The binder covers a mostly helical surface of a prophage protein, where hydrophobic side chains lie among acidic and polar ones beside a short loop. The binder is a nanobody, and both chains are numbered sequentially.

Target sequence: MTEANLQRNNYEGLCLAPDSFANNIHDLLCAVVVLQMSDNDAIKRTGDEVLEFARCYAEAAAEKELSS

Starting nanobody: QVQLQESGGGLVAAGGSLRLSCAASGNTFSIIYTGWYRQAPGKERELVASIIYDGRTGYADSVKGRFTISRDNAKNTVYLAMASLKPEDTAVYYCAALVLGPGGIRPPSADDLFYWGQGTQVTVSS

Co-folded model of the target and the binder:
């Protein structure tokens, strides 16, 4: 893979259009909340990794809005 | 939905190597995260290695430099290459995948967010 996830419409296959972004980020953040509330440290760390993915997705969406 | 099947486990001498496979089938384009977890008798399940949709990887400190996670998108398979195995690596190894689900509905617990494989036993003899 190149930096193809910098395509103006997609981040790693997730659509950057505002309606799709809102739905996808909601689902990701809901998952993060549940994972981070776990009593299991490995599951909490998975939550941290999903959160980082969500942050990068949001960054890509923000960058697209600034350059469009 | 998504089904996961682990393979490649077995008995190996300390210092040896194994490669585990996690083959995914079903609606695999929805997978945004795959993780390898392990659970030894009497211990909690722990994250060993992870790979997210954009290719970034993560490792537990106990396996860094010895284990490598990778993905073959053409085969919908995630691998865990394990080298320099130690007796303390003995465990049942599970793969799990997080998918974008039917939006807005949260599962009741963290264990309900993942599709899990059935597990594969890795035993490292001293």
């Amino acid at each position: 893979m190149t930096e193809a996830n910098l395509q103006r419409n997609n981040y790693e296959g997730l659509c950057l259009a505002p309606d799709s972004f809102a739905n996808n980020i909601h689902d990701l953040l809901c998952a993060v909340v549940v994972l981070q509330m776990s009593d299991n440290d490995a599951i909490k760390r998975t939550g941290d990794e999903v959160l980082e993915f969500a942050r990068c997705y949001a960054e890509a969406a923000a960058e697209k809005e600034l350059s469009s | 939905q998504v089904q996961l099947q682990e393979s490649g486990g077995g008995l190996v001498a300390a210092g040896g190597s194994l490669r585990l496979s996690c083959a995914a089938s079903g609606n695999t384009f929805s997978i945004i995260y795959t993780g390898w977890y392990r659970q030894a008798p009497g211990k909690e399940r722990e994250l060993v290695a992870s790979i997210i949709y954009d290719g970034r990887t993560g490792y537990a400190d106990s396996v860094k430099g010895r284990f490598t996670i990778s993905r073959d998108n053409a085969k919908n398979t995630v691998y865990l290459a394990m080298a320099s195995l130690k007796p303390e690596d003995t465990a049942v190894y599970y793969c799990a995948a997080l998918v974008l689900g039917p939006g807005g509905i949260r599962p009741p617990s963290a264990d309900d967010l993942f599709y899990w494989g059935q597990g594969t036993q890795v035993t490292v003899s001293s």

All structures here, and the effect of every mutation, come from computational prediction rather than measurement. Each trial mutates the parent, meaning the best nanobody so far, and is compared with it.

## Trial 1: S50N and D54W

Problem: Should S50N and D54W, both in CDR2, go into affinity maturation?

Solution: No; the pair is predicted to undermine binding. In the parent, Ser50 hydrogen-bonds to target Glu49, while Asp54 hydrogen-bonds to target Tyr11 and touches Glu12 and Phe53. Disturbing these bonds may be costly, but the variant cannot be placed reliably on the target.

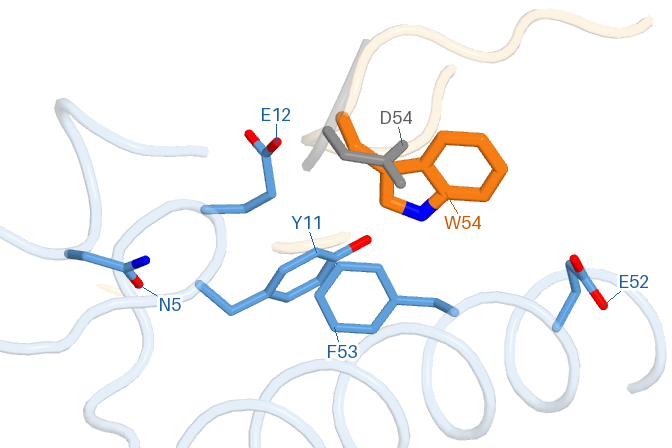
D54W is shown near target Tyr11, Glu12 and Phe53, with the old side chain gray, the new one orange and target residues blue. Throughout, dashed lines are the polar contacts of just the one model drawn; the discussion ignores those that don't recur across predictions.

## Trial 2: Y53F

Problem: Following Y53F in CDR2, how does the binder compare with the parent?

Solution: It is predicted to bind comparably, so the parent stays. Binder Tyr53 hydrogen-bonds to the target's Glu12 backbone and rests against its Glu12, Gly13 and Phe53. The hydroxyl appears dispensable, though the variant's own contacts are uncertain.

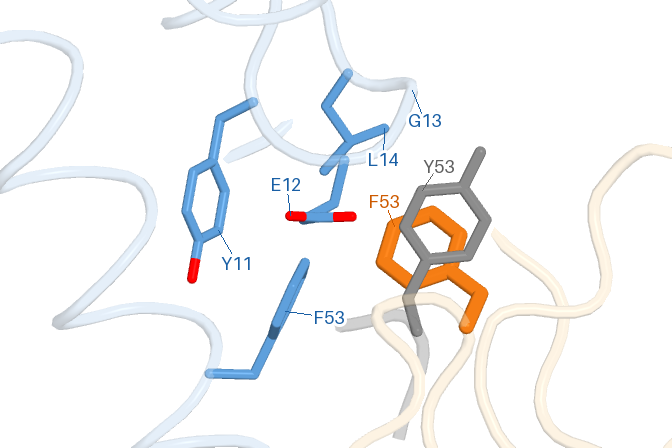
Y53F is shown beside target Glu12, Gly13 and Phe53.

## Trial 3: D54S and R106F

Problem: True or false: the variant with D54S and R106F binds less tightly than the parent.

Solution: True, as modelled, and both are dropped. Serine removes the carboxylate beside target Tyr11, and phenylalanine replaces a CDR3 arginine touching target Cys30. No dependable pose emerges, and either mutation could be responsible.

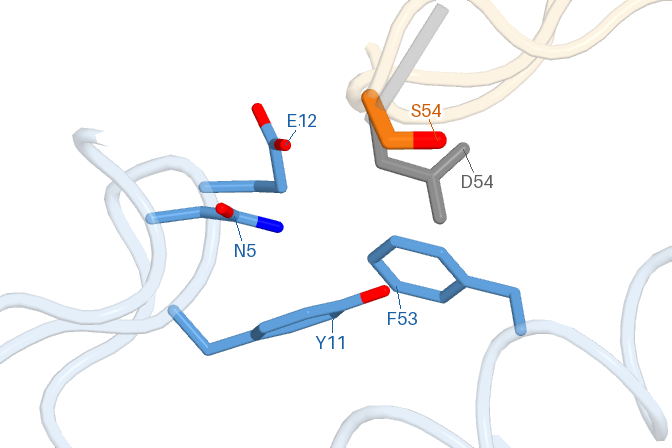
D54S is overlaid on the parent's pose near target Tyr11, Glu12 and Phe53.

## Trial 4: D54E and L100I

Problem: Are D54E and L100I likely to strengthen binding?

Solution: No, they are predicted to be neutral, and neither is kept. Binder Glu54 retains the charge but only grazes target Glu12. In CDR3, Ile100 keeps leucine's contacts with target Asp27 and Leu28 while losing Leu14. The similar chemistry may explain why the lost contacts cost so little.

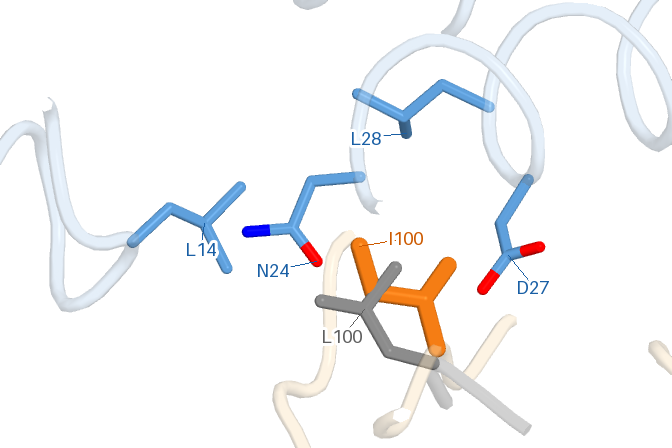
L100I is shown among target Leu14, Asp27 and Leu28.

## Trial 5: Y33F and Y53M

Problem: Should Y33F and Y53M be carried forward?

Solution: Yes; they boost predicted binding and form the new parent. In CDR1, Phe33 stays against target Thr46 without tyrosine's hydrogen bond. Binder Met53 still touches target Glu12 and Phe53, but gives up Gly13 and the backbone hydrogen bond. Nonpolar packing may suit these spots, although this trial cannot divide the credit.

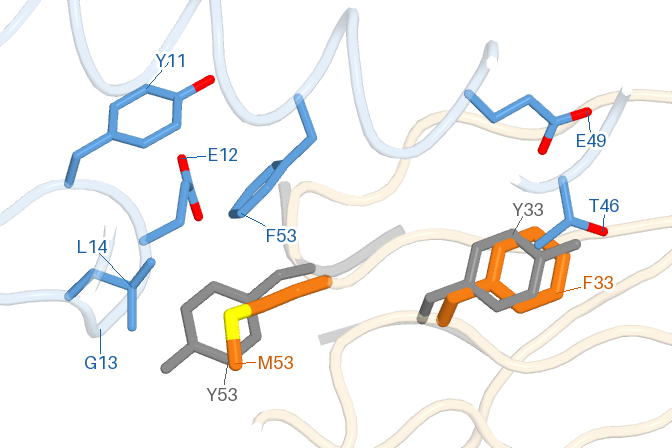
Y53M and Y33F are shown with target Glu12, Thr46 and Phe53.

## Trial 6: F29S and P107F

Problem: After F29S and P107F, how does binding compare with the parent's?

Solution: It is predicted to be better, and both are kept. Binder position 29, in CDR1, has no stable target contact either way. In CDR3, Pro107 only brushes target Val34, whereas Phe107 packs against it, plausibly burying more hydrophobic surface. Binder Met53 and Asp54 also gain packing against target Leu14 and Tyr11, respectively.

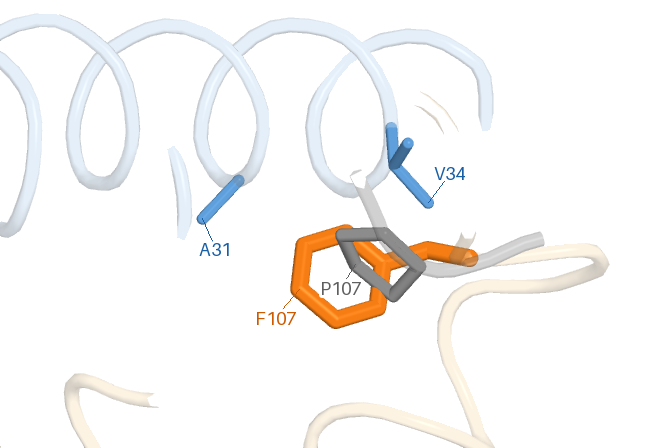
P107F is shown beside target Ala31 and Val34.

## Trial 7: L98S and L100N

Problem: True or false: L98S with L100N loosens binding relative to the parent.

Solution: True; predicted binding is far weaker, so the parent stays. In its CDR3, Leu98 meets target Leu35, and Leu100 meets target Asn24, Asp27 and Leu28. Small polar replacements probably cover the target's leucines poorly, though the variant has no reliable pose to confirm this.

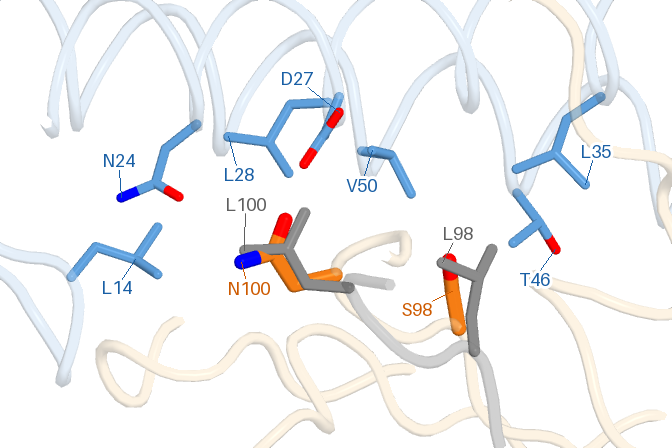
L100N and L98S are shown with target Asp27, Leu28 and Leu35.

## Trial 8: I52L and G58N

Problem: Are I52L and G58N, both in CDR2, likely to strengthen binding?

Solution: Yes, by prediction, and both join the parent. Leu52 keeps isoleucine's contact with target Phe53 but leaves Glu49, which binder Asn58 now reaches where glycine made no steady contact. Binder Ile32 gains target Phe53 and binder Met53 gains target Tyr11, while binder Asp54 loses its Tyr11 hydrogen bond and Glu12 contact. The benefit may come from this wider rearrangement.

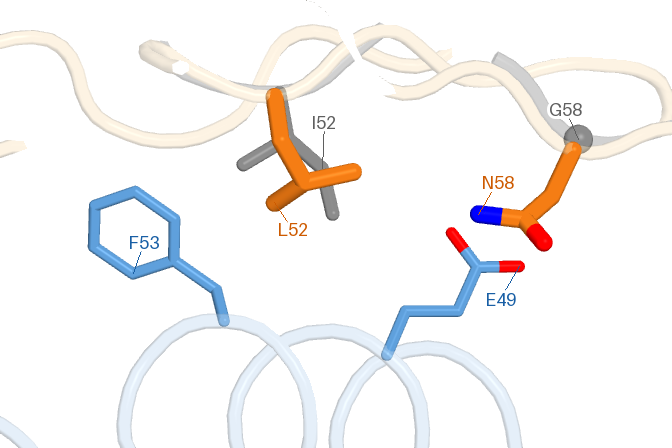
I52L and G58N are shown beside target Glu49 and Phe53.

## Trial 9: L100W

Problem: Should L100W go into affinity maturation?

Solution: No; it weakens predicted binding. Tryptophan retains leucine's contacts with target Asn24, Asp27 and Leu28 and adds Leu14. Binder Arg56 and Leu98 gain contacts too, but Ile32 loses target Phe53. The contacts do not readily explain the decline; perhaps the bulky ring fits less comfortably.

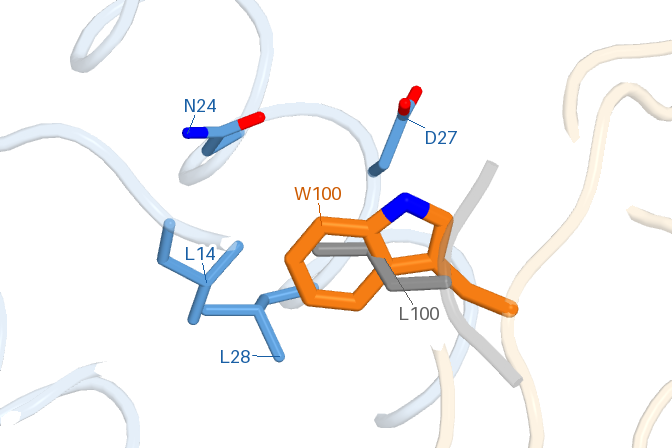
L100W is shown among target Leu14, Asn24, Asp27 and Leu28.

## Trial 10: F33Y

Problem: Following F33Y, how does the binder compare with the parent?

Solution: It is predicted to bind worse, so Phe33 stays. Phenylalanine lies against target Thr46 and Glu49, while tyrosine regains the Thr46 hydrogen bond but loses Glu49. This reversal isolates the hydroxyl, whose bond may not repay the cost of stripping away its water.

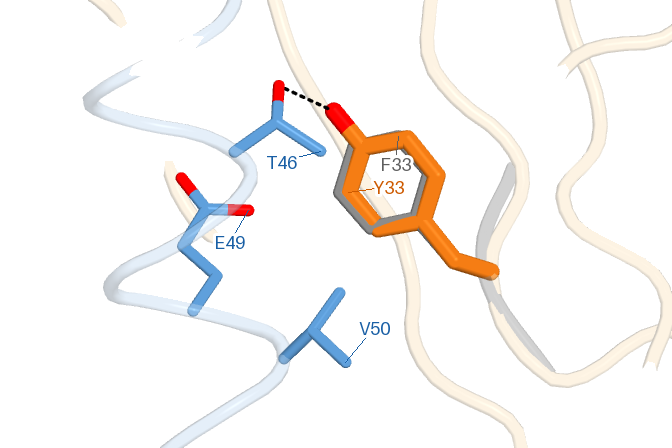
F33Y is shown beside target Thr46, Glu49 and Val50.

## Trial 11: D54T and F114M

Problem: True or false: the variant with D54T and F114M binds less tightly than the parent.

Solution: False; computed binding is roughly equal, and the parent stays. Binder Thr54 keeps target Tyr11 and Phe53, trading Asn10 for Glu12. In CDR3, Met114 keeps target Leu35 and Thr46 but loses Ile43, which binder Trp116 picks up. New packing against target Val50 may offset other losses, including binder Ser50's hydrogen bond.

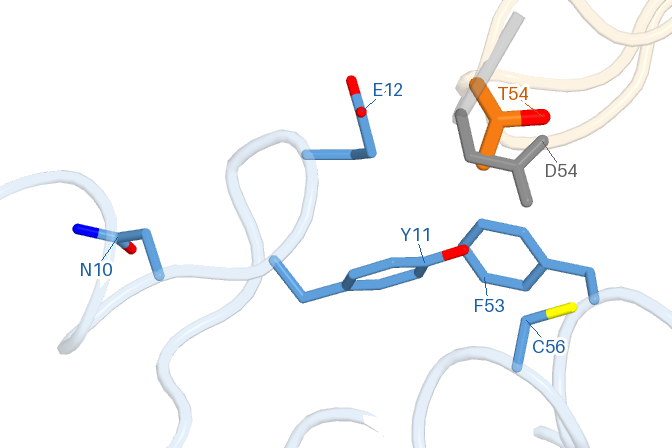
D54T is shown near target Asn10, Tyr11, Glu12 and Phe53.

## Trial 12: R56K

Problem: Is R56K in CDR2 likely to strengthen binding?

Solution: Yes, predicted binding improves, and Lys56 enters the parent. Arginine skims target Glu52, Phe53 and Cys56, whereas the equally positive lysine skims only Glu52. That hardly explains a gain, so the effect may be indirect: binder Leu98 gains target Leu35, and binder Gly103 forms a backbone hydrogen bond to target Asp27.

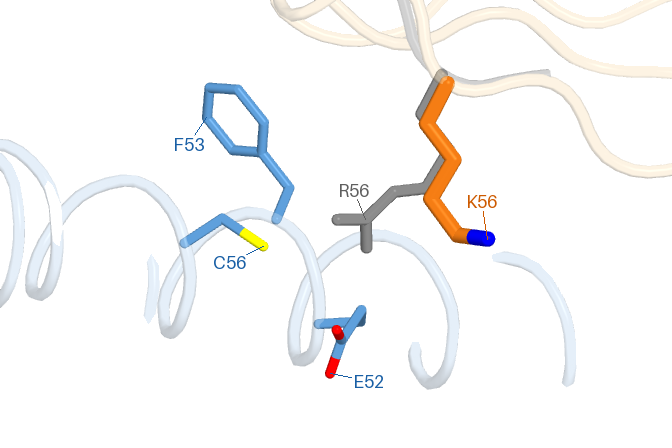
R56K is shown beside target Glu52, Phe53 and Cys56.

## Trial 13: D54A and S109G

Problem: Should D54A and S109G be carried forward?

Solution: No; they are predicted to undermine binding severely. Binder Asp54 sits against target Asn10, Tyr11 and Phe53, while Ser109 in CDR3 just reaches target Val34. Alanine may sacrifice packing and glycine may loosen the loop, but without a trustworthy pose both ideas remain conjecture.

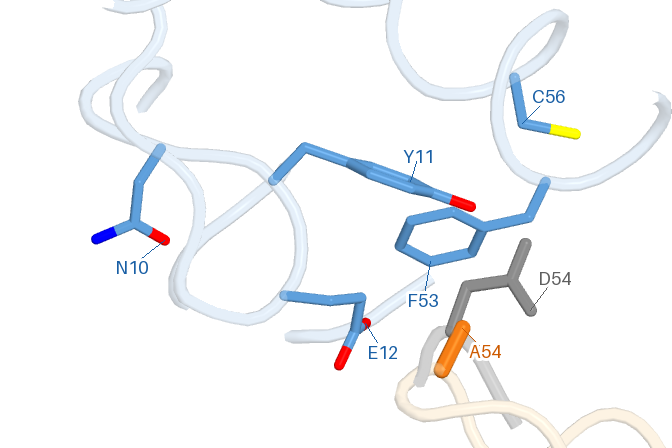
D54A is shown near target Asn10, Tyr11 and Phe53.

## Trial 14: M53W and D111N

Problem: After M53W and D111N, how does binding compare with the parent's?

Solution: It is predicted to be far worse, and neither is kept. Binder Trp53 retains target Leu14 and Phe53 but exchanges Tyr11 for Glu12, hydrogen-bonding to its backbone. Binder Asp54 loses target Asn10, and binder Gly103 loses its hydrogen bond. Tryptophan's bulk may shift the interface, though removing a CDR3 charge could also matter, even with no steady target contact at position 111.

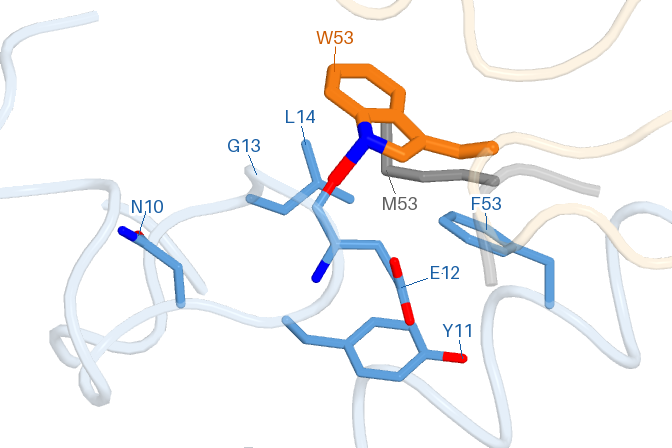
M53W is shown among target Tyr11, Glu12, Leu14 and Phe53.

## Trial 15: I32V and D54Q

Problem: True or false: I32V with D54Q loosens binding relative to the parent.

Solution: True; modelled binding falls sharply, so the parent stays. In CDR1, Val32 still touches target Phe53. Binder Gln54 does too, but swaps target Asn10 and Tyr11 for Glu12. Binder Met53, Leu98 and Gly103 lose their respective contacts with target Tyr11, Leu35 and Asp27, suggesting a disturbance that spreads to CDR3.

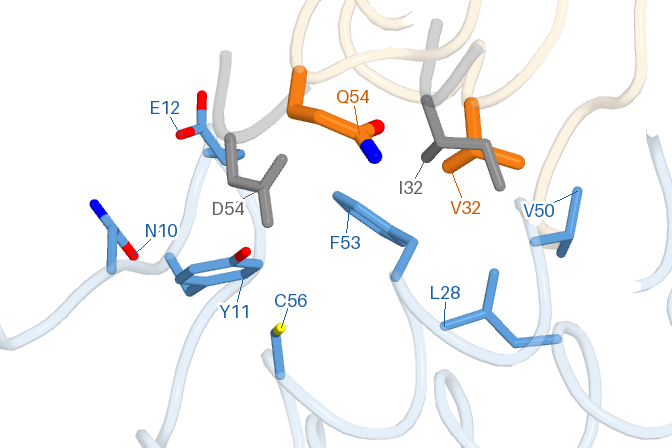
D54Q and I32V are shown with target Asn10, Tyr11, Glu12 and Phe53.

## Trial 16: G103F and L113K

Problem: Are G103F and L113K, both in CDR3, likely to strengthen binding?

Solution: No, they are expected to weaken it and are dropped. Phe103 only grazes target Asp27, without glycine's backbone hydrogen bond. Leu113 covers target Ala31, Val34 and Leu35, whereas lysine makes no lasting contact. A charge probably suits this hydrophobic patch poorly, though either mutation may contribute.

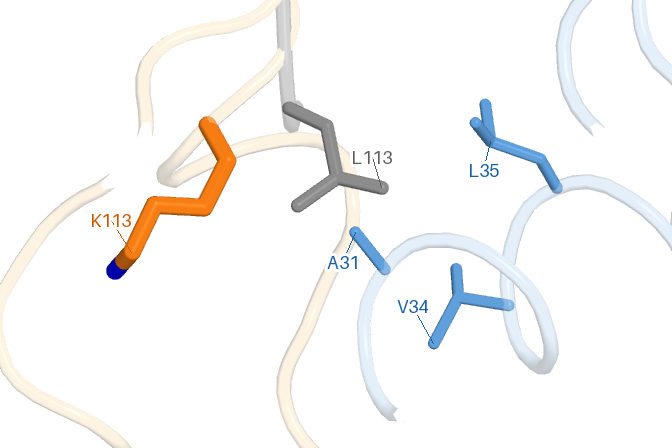
L113K is shown beside target Ala31, Val34 and Leu35.

## The resulting design

The best design comes from trial 12 and carries F29S, Y33F, I52L, Y53M, R56K, G58N and P107F. It is predicted to bind far better than the starting nanobody, with moderate confidence in the modelled interface.

Final nanobody: QVQLQESGGGLVAAGGSLRLSCAASGNTSSIIFTGWYRQAPGKERELVASILMDGKTNYADSVKGRFTISRDNAKNTVYLAMASLKPEDTAVYYCAALVLGPGGIRFPSADDLFYWGQGTQVTVSS

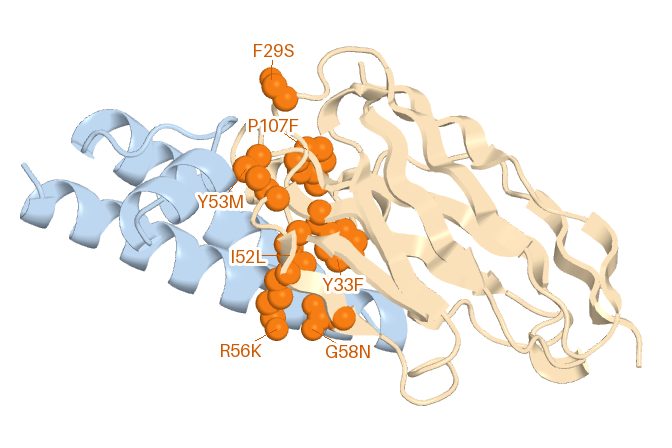
The final complex is shown with the target pale blue, the binder pale orange and side chains that differ from the start as orange spheres.

The predictions favor hydrophobic cover for the target's helices. Binder Leu98, Leu113 and Phe114 gather around target Leu35, binder Leu100 covers target Leu14 and Leu28, and binder Ile32, Leu52 and Met53 surround target Phe53. Single mutations support phenylalanine over tyrosine at binder position 33, leucine over tryptophan at 100, and lysine over arginine at 56. Ser29, Leu52, Met53, Asn58 and Phe107 have support only as members of pairs.

Polar binder groups complete the modelled interface: Tyr37 bonds to target Thr46, Ser50 and Asn58 to target Glu49, and the Gly103 backbone to target Asp27. Aspartate is the best-supported choice at binder position 54. Pairs containing glutamate or threonine there are neutral and the others tried fare worse, but no trial changes that position alone.

The predictions discourage polar or charged replacements for the CDR3 leucines, on evidence from paired mutations, and every variant that introduces tryptophan fares worse. They favor side chains that fit the existing packing over those that merely add bulk or a hydrogen bond.